Variants of a nanobody designed against a Devosia PRC-barrel domain-containing protein

The starting design is a 117-residue nanobody that lies against a PRC-barrel domain-containing protein from Devosia, using its framework as well as its three binding loops (CDRs). All structures and changes in binding described here are computed predictions, and none has been checked by measurement.

Target sequence: MRKILVVAFVFCFWNGVVSAQEYDAPAIILTDANASIAVLGLTVEQTVGKEVFDADGVVLGTVMRVIGDDQDTPTGLVLSTGRGTTIVELADTELINNRIVLSTPAD

Starting design: EVQLVESGGGLVQPGGSLTLSCAASGFTISGTEMAWYRQAPGKKRELVAFITDDGSTFYMDSVKGRFTISRDNAKNSVYLQMNSLRAEDTAVYYCAAINLGESGQSWGQGTLVTVSS

This is the structural model for those sequences.
Amino acid sequence: MRKILVVAFVFCFWNGVVSAQEYDAPAIILTDANASIAVLGLTVEQTVGKEVFDADGVVLGTVMRVIGDDQDTPTGLVLSTGRGTTIVELADTELINNRIVLSTPAD
Amino acid sequence: EVQLVESGGGLVQPGGSLTLSCAASGFTISGTEMAWYRQAPGKKRELVAFITDDGSTFYMDSVKGRFTISRDNAKNSVYLQMNSLRAEDTAVYYCAAINLGESGQSWGQGTLVTVSS
Repeated sequence: MRKILVVAFVFCFWNGVVSAQEYDAPAIILTDANASIAVLGLTVEQTVGKEVFDADGVVLGTVMRVIGDDQDTPTGLVLSTGRGTTIVELADTELINNRIVLSTPAD
Repeated sequence: EVQLVESGGGLVQPGGSLTLSCAASGFTISGTEMAWYRQAPGKKRELVAFITDDGSTFYMDSVKGRFTISRDNAKNSVYLQMNSLRAEDTAVYYCAAINLGESGQSWGQGTLVTVSS
């Protein structure tokens, strides 16, 4: 069966259409403040409250919570965007000059 | 003593509705982020929804548009309204307080929701 890709709140600067309406991995909220988020080089405590920027330097939102498969396996960030909430995958982020930046996935 | 007590679970037909309640005691939920989790047999416990102390809400995509989390700080309680229930929603549902300052979350005993004809 084929998923229908629905344009989630896509601005003209997003890479194509993603399945933004469905996050199909189970998740929990990481609550251990000292747990490490390897892709960012930060702890959970250091990550909550940071702004996330797109590749053009525009603020996408602020990290509300880190989610993951378990307390030791972070996978995503729940952002507050001013219009609501969304998830960005940690695999699509990096820390650049102490800012969390959403990067375009490699081809 | 911190306690979370879930209630309102039961057997419901597909397409039905159910309201879960979570009563907190031993602490005030005001200022605390609250969440609902669920665990189906043989599966890991998973986040369903959470609500911040100021009332902002987040839903996992599997329940978005069908479930509504709410809080009543005066009653020290959190609720989960579940509509358009499906067989895959069958699980034990747990209320949790996220910011109790420990390495783990505080959990209730859970309430069983069974969606079956």

Numbering runs sequentially along each chain and follows no antibody scheme. The binder's framework residues Tyr37, Glu46 and Leu47 hold the target loop from Pro26 to Ile29, while its Met60 and Asp61 meet target Tyr23. In CDR2, Phe50 and Phe58 cover a largely hydrophobic surface formed mostly by strands. CDR1's Glu33 makes a salt bridge with target Arg65, and CDR3 reaches target Ile29 and Thr31. Each round mutates the binder, beginning from the best design so far.

1. The first round combines Phe50Met/Thr52Tyr/Phe58Tyr/Gln105Trp. Phe50 rests on target Ile29, Met64, Arg65 and Val78, Thr52 grazes target Met64, and Phe58 covers target Val78, Thr85 and Ile87. Gln105 hydrogen-bonds to the backbone of target Ile29 and lies against Thr31. The combination is a large predicted loss for binding. No reliable bound arrangement emerges, and this round cannot single out a cause.

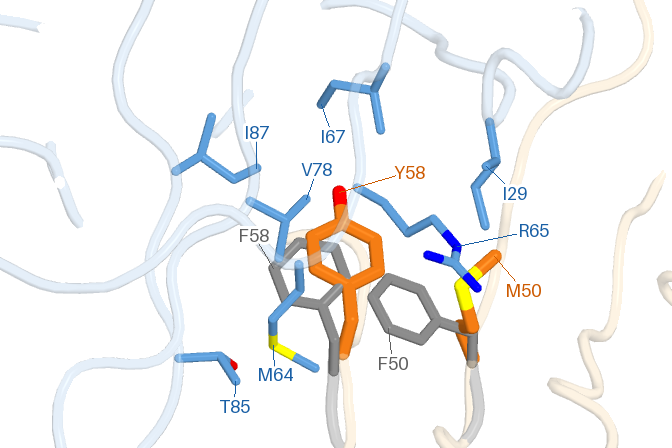
Phe50Met and Phe58Tyr are overlaid on the earlier pose near target Ile29, Met64, Val78 and Ile87, with old side chains gray, new ones orange and target residues blue. Here and below, any dashes link polar atoms that lie close in one sampled model; some don't hold up in repeat predictions, and the text doesn't count them.

2. Thr52Trp/Ile98Tyr/Gly104Gln/Gln105Val alters Ile98 and Gln105, which both meet target Ile29, and Thr52 and Gly104, which brush target Met64 and Thr31 respectively. Grafting these mutations onto the starting design is predicted to loosen its grip greatly. The variant cannot be placed with confidence. Added bulk may crowd the interface, but the individual effects are inseparable.

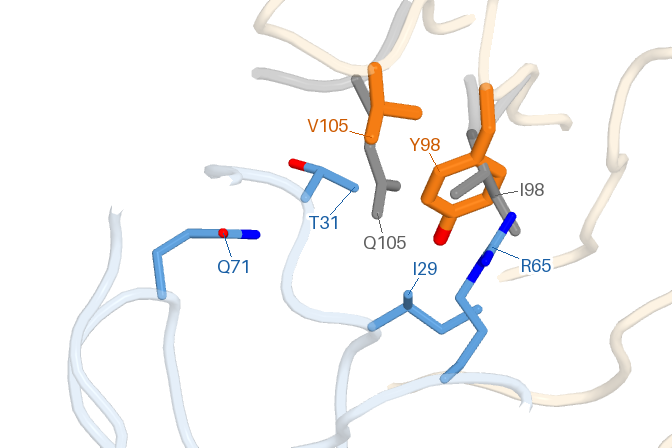
Ile98Tyr and Gln105Val are overlaid on the earlier pose beside target Ile29, Thr31, Arg65 and Gln71.

3. Asp53Thr/Ser56Asn/Asn99Asp/Leu100Pro changes CDR2 and CDR3 residues that have no lasting contact with the target. Should the binder carry them, its affinity is expected to hold about steady. Asn56 only skims target Met64 and Ser80, and Pro100 target Arg65, so little seems to be gained or lost. The starting design is retained.

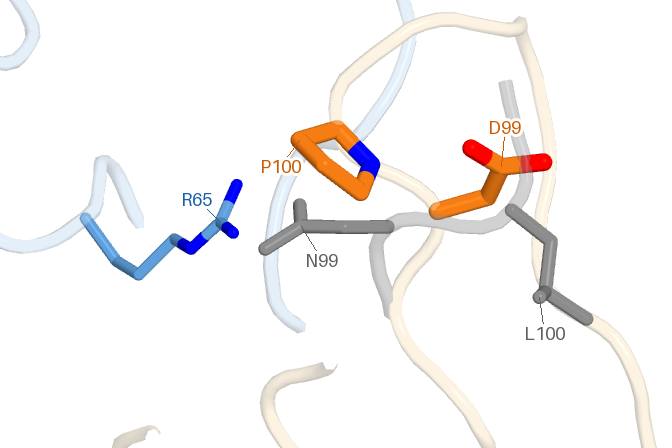
Leu100Pro and Asn99Asp appear with target Arg65, the old binder overlaid on the new pose.

4. Gln105Trp alone replaces the CDR3 glutamine that engages target Ile29 and Thr31. For this binder, predicted association is strongly disfavored relative to the best design so far. No dependable pose results. The large indole may fit poorly beside the target loop, which could also account for the first round.

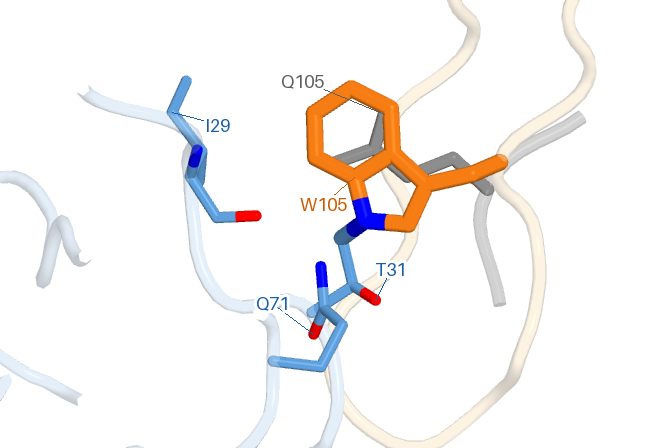
Gln105Trp is shown with target Ile29, Thr31 and Gln71.

5. Phe50Ile exchanges the CDR2 ring lying among target Ile29, Met64, Arg65 and Val78 for a branched aliphatic group. With it, the modelled complex seems far more loosely bound. Its geometry is uncertain, but hydrophobicity alone appears insufficient here: isoleucine probably cannot span the target's loop and strands as the ring does.

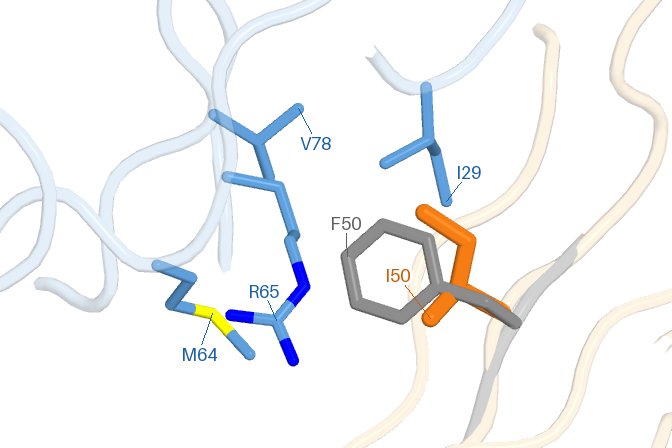
Phe50Ile is overlaid on the earlier pose among target Ile29, Met64, Arg65 and Val78.

6. Phe58Gly removes the CDR2 side chain covering target Val78, Thr85 and Ile87. The prediction marks this variant as probably a much worse binder. It finds no convincing placement, plausibly because glycine leaves the patch uncovered and makes the binder's backbone more flexible.

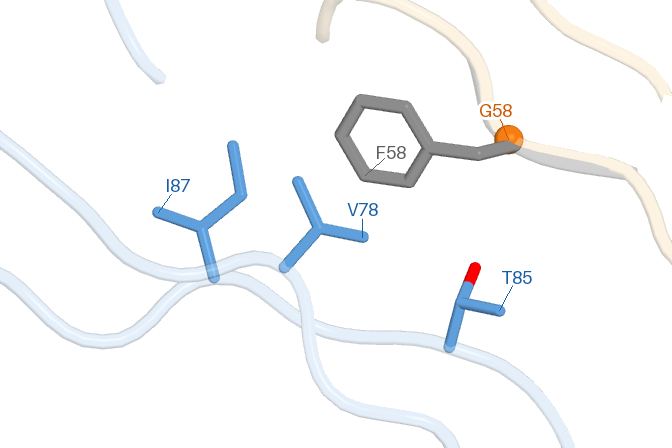
Phe58Gly is overlaid on the earlier pose against target Val78, Thr85 and Ile87.

7. Glu33Leu/Phe50Met/Phe58Leu/Ile98Asn replaces the salt-bridge partner of target Arg65, both rings flanking target Val78, and the isoleucine on target Ile29. The set is a large loss for computed binding. No trustworthy pose is available to interpret, although giving up a charge pair and several nonpolar contacts together is a likely cause.

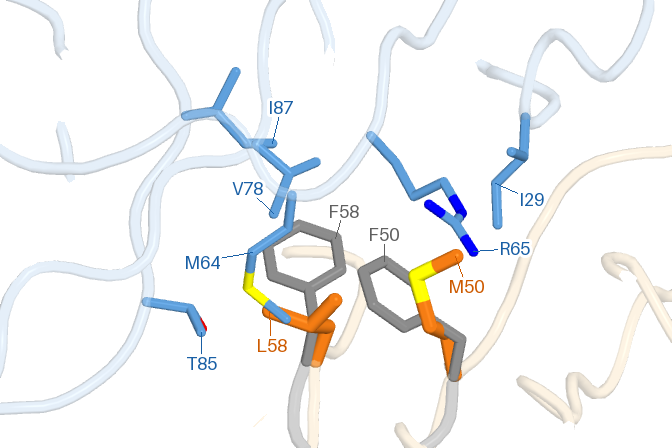
Phe58Leu and Phe50Met are overlaid on the earlier pose near target Ile29, Met64, Val78 and Ile87.

8. Gln105Glu puts a carboxylate in place of the amide beside target Ile29 and Thr31. Grafting it onto the starting design improves the predicted grip. Glu105 stays against Thr31 but loses the hydrogen bond to the Ile29 backbone, while binder Leu100 gains contact with target Val48. A side chain of unchanged size may let CDR3 resettle without crowding. The mutation is carried forward.

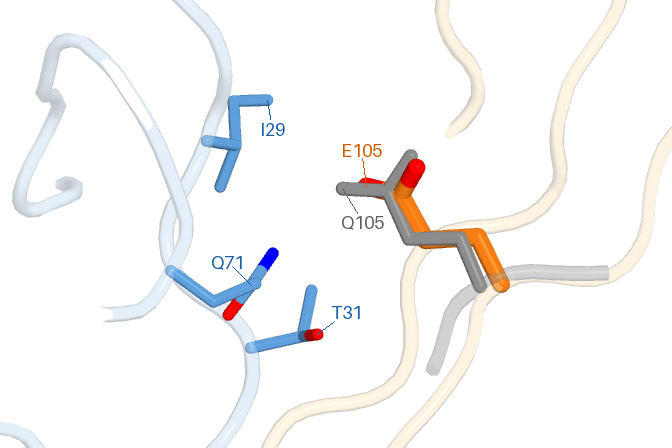
Gln105Glu is shown beside target Ile29, Thr31 and Gln71.

9. Thr52Leu changes a CDR2 residue that only just reaches target Met64. Should the binder carry it, its affinity is predicted to rise substantially. Leu52 now presses against Met64, and this nonpolar pairing apparently outweighs the loss of binder Glu33's packing against target Arg65 and of binder Thr57's backbone hydrogen bond to target Thr85. The best design so far becomes Thr52Leu/Gln105Glu.

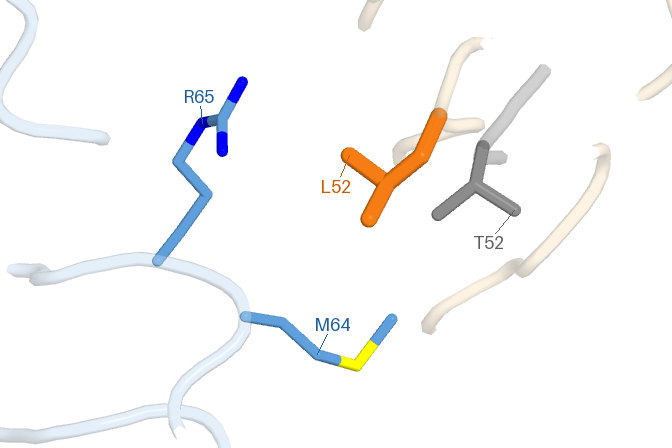
Thr52Leu is shown with target Met64 and Arg65.

10. Thr57Ile alters a CDR2 residue in glancing contact with target Met64 and Thr85. For the binder carrying it, computed association is on par with the best design so far. Isoleucine makes the same faint contacts, so its extra hydrophobicity probably goes unused. The mutation is not adopted in this round.

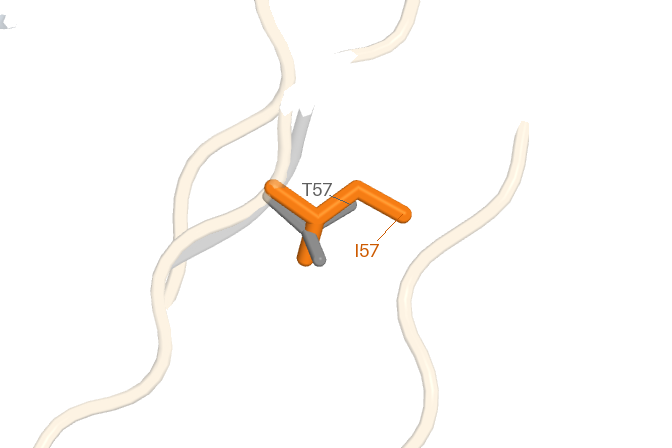
Thr57Ile is shown with no target residue near enough to draw.

11. Leu100Asn replaces a CDR3 leucine that by now nestles against target Thr31, Val44, Glu45 and Val48. With it, the modelled complex seems much more loosely bound. Asn100 merely brushes target Thr31 and Ala33, and binder Gly101 loses its backbone hydrogen bond to Thr31, although binder Glu33 regains packing with target Arg65. A polar amide probably suits the valines poorly. Proline was presumably tolerated in round 3 because this position was not yet engaged.

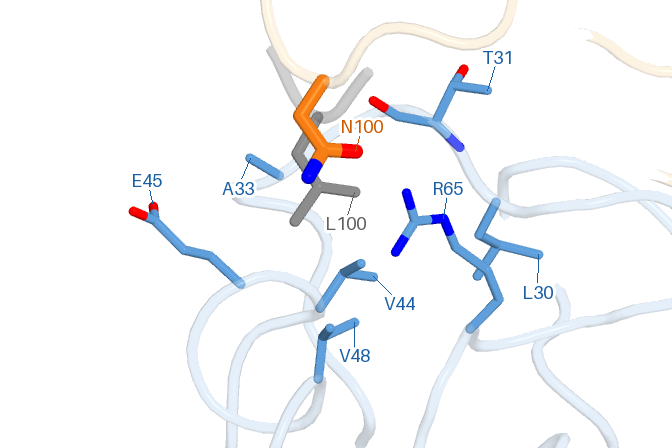
Leu100Asn is shown among target Thr31, Ala33, Val44, Glu45 and Val48.

12. Ser56Tyr places an aromatic ring where a CDR2 serine lightly touches target Met64. By prediction, this is probably a far worse binder. No bound position is well supported. Since asparagine was tolerated within round 3, the bulk of tyrosine may be the difficulty.

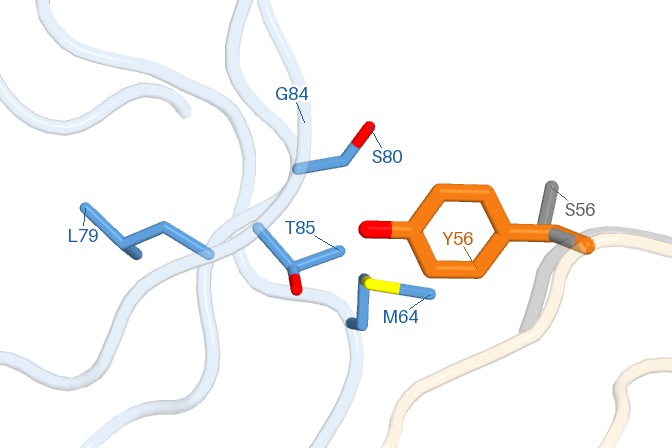
Ser56Tyr is overlaid on the earlier pose near target Met64, Ser80 and Thr85.

13. Ile98Asp introduces a charge at the CDR3 position resting on target Ile29. It is a large predicted loss for binding. Asp98 trades that contact for a salt bridge with target Arg65, while binder Lys44 gains a hydrogen bond to the backbone of target Asp69 and binder Asp61 settles against target Tyr23. These additions apparently cannot repay the cost of placing a carboxylate in nonpolar surroundings.

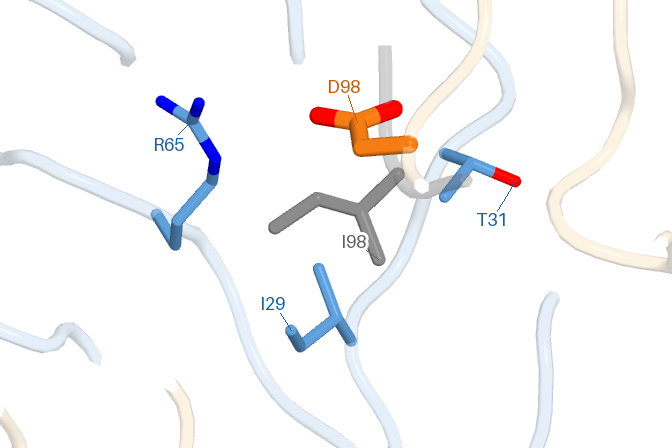
Ile98Asp is shown with target Ile29, Thr31 and Arg65.

14. Gly31Thr/Thr57Ile/Gly101Lys/Gly104Lys spans all three CDRs. Gly31 and Gly104 make no steady contact, Thr57 skims target Met64 and Thr85, and Gly101 shares backbone hydrogen bonds with target Thr31 and Ala33. Grafting the set onto the best design so far improves its predicted grip. The new residues make little or no contact, and Lys101 loses those backbone bonds. However, binder Glu33 and Leu52 gain packing against target Arg65, as does Ile98 against target Thr31. The benefit may come indirectly from reshaped loops, and no single mutation can be credited. All four are carried forward.

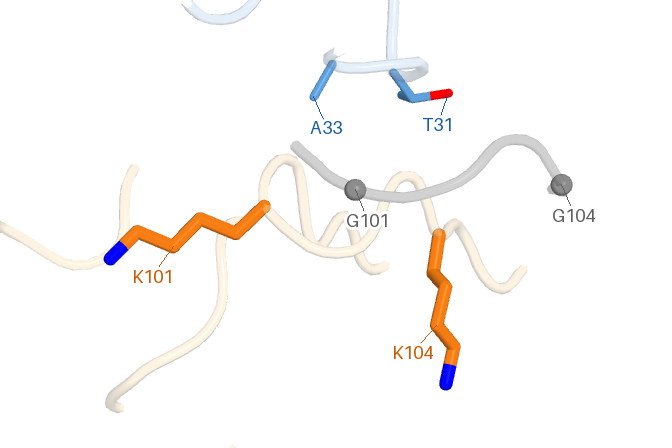
Gly101Lys and Gly104Lys are shown with target Thr31 and Ala33.

15. Phe58Leu substitutes a smaller hydrophobe for the ring over target Val78, Thr85 and Ile87. Should the binder carry it, its affinity is expected to fall sharply. Leu58 no longer covers Thr85, binder Phe50 loses target Met64 and Val78, and binder Glu33 loses packing with target Arg65. New polar contacts, including a salt bridge from binder Asp53 to Arg65, do not compensate. The ring probably supports its neighbor's packing as well as its own.

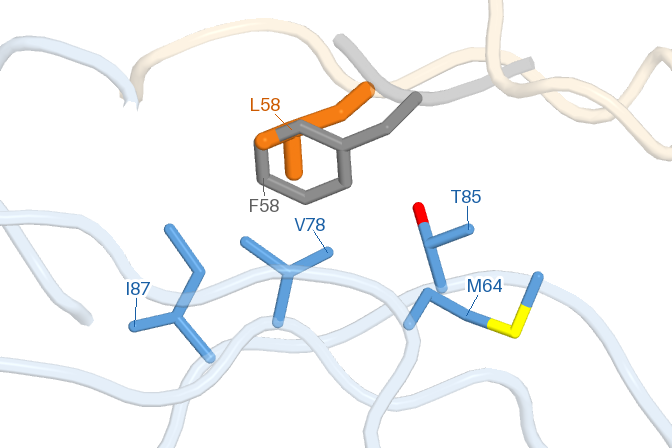
Phe58Leu is shown against target Val78, Thr85 and Ile87.

16. Ile98Val shortens the CDR3 side chain touching target Ile29 and Thr31. With it, the modelled complex seems about as tightly bound. Val98 keeps only the Thr31 contact, which suggests that aspartate's charge mattered more in round 13 than separation from Ile29. Isoleucine is retained.

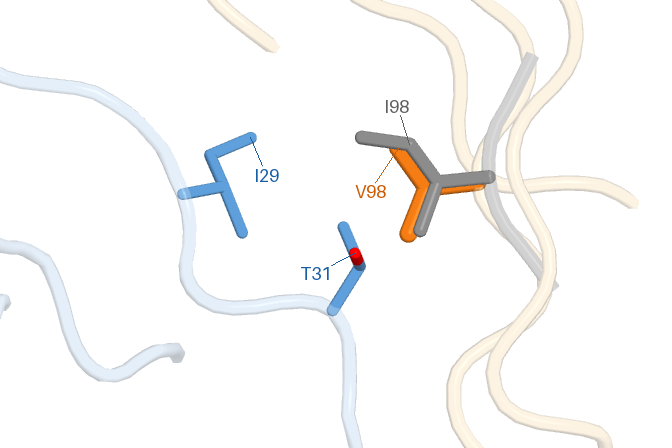
Ile98Val is shown beside target Ile29 and Thr31.

17. Ala35Asp changes a small CDR1 residue at the edge of target Ile29. The computed result points to a much worse binder. Asp35 still only grazes Ile29, but binder Met60, Ile98 and Leu100 lose their packing against target Ile87, Ile29 and Val48 respectively. A charge beside the hydrophobic center may unsettle the wider interface, and alanine is kept.

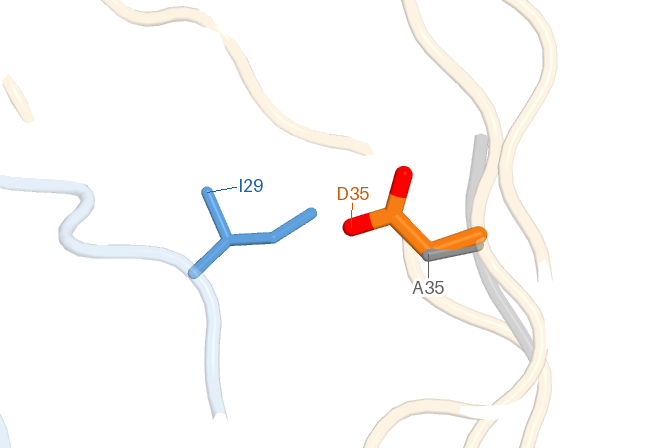
Ala35Asp is shown with target Ile29.

The best design overall is that of round 14, which carries Gly31Thr/Thr52Leu/Thr57Ile/Gly101Lys/Gly104Lys/Gln105Glu. It is predicted to bind far better than the starting design, and its interface is modelled with confidence.

Final design: EVQLVESGGGLVQPGGSLTLSCAASGFTISTTEMAWYRQAPGKKRELVAFILDDGSIFYMDSVKGRFTISRDNAKNSVYLQMNSLRAEDTAVYYCAAINLKESKESWGQGTLVTVSS

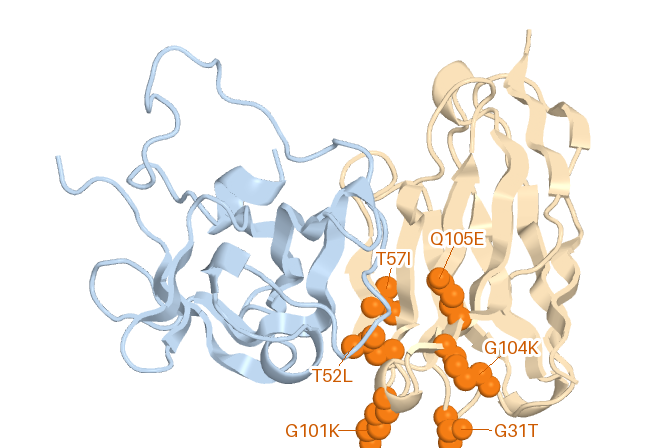
The final complex is shown with the target pale blue, the binder pale orange and side chains that differ from the start as orange spheres.

For this target, the predictions favor a hydrophobic center with polar contacts around it. Binder positions 50 and 58 do best with phenylalanine, covering target Ile29, Met64, Val78 and Ile87, and leucine at 52 extends the cover over Met64 and Arg65. In CDR3, position 98 accepts isoleucine or valine, leucine at 100 suits target Val44 and Val48, and glutamate is preferred at 105, where it hydrogen-bonds to target Thr31 in the final model. That model also keeps binder Glu33's salt bridge to target Arg65 and the hydrogen bonds from binder Tyr37 and Leu47 to the target loop's backbone, though none of these was tested alone.

The predictions disfavor shrinking either phenylalanine, placing bulky aromatics at binder positions 56 or 105, introducing aspartate at 35 or 98, and making position 100 polar once it is engaged. In these variants, a new salt bridge does not make up for a disturbed hydrophobic center.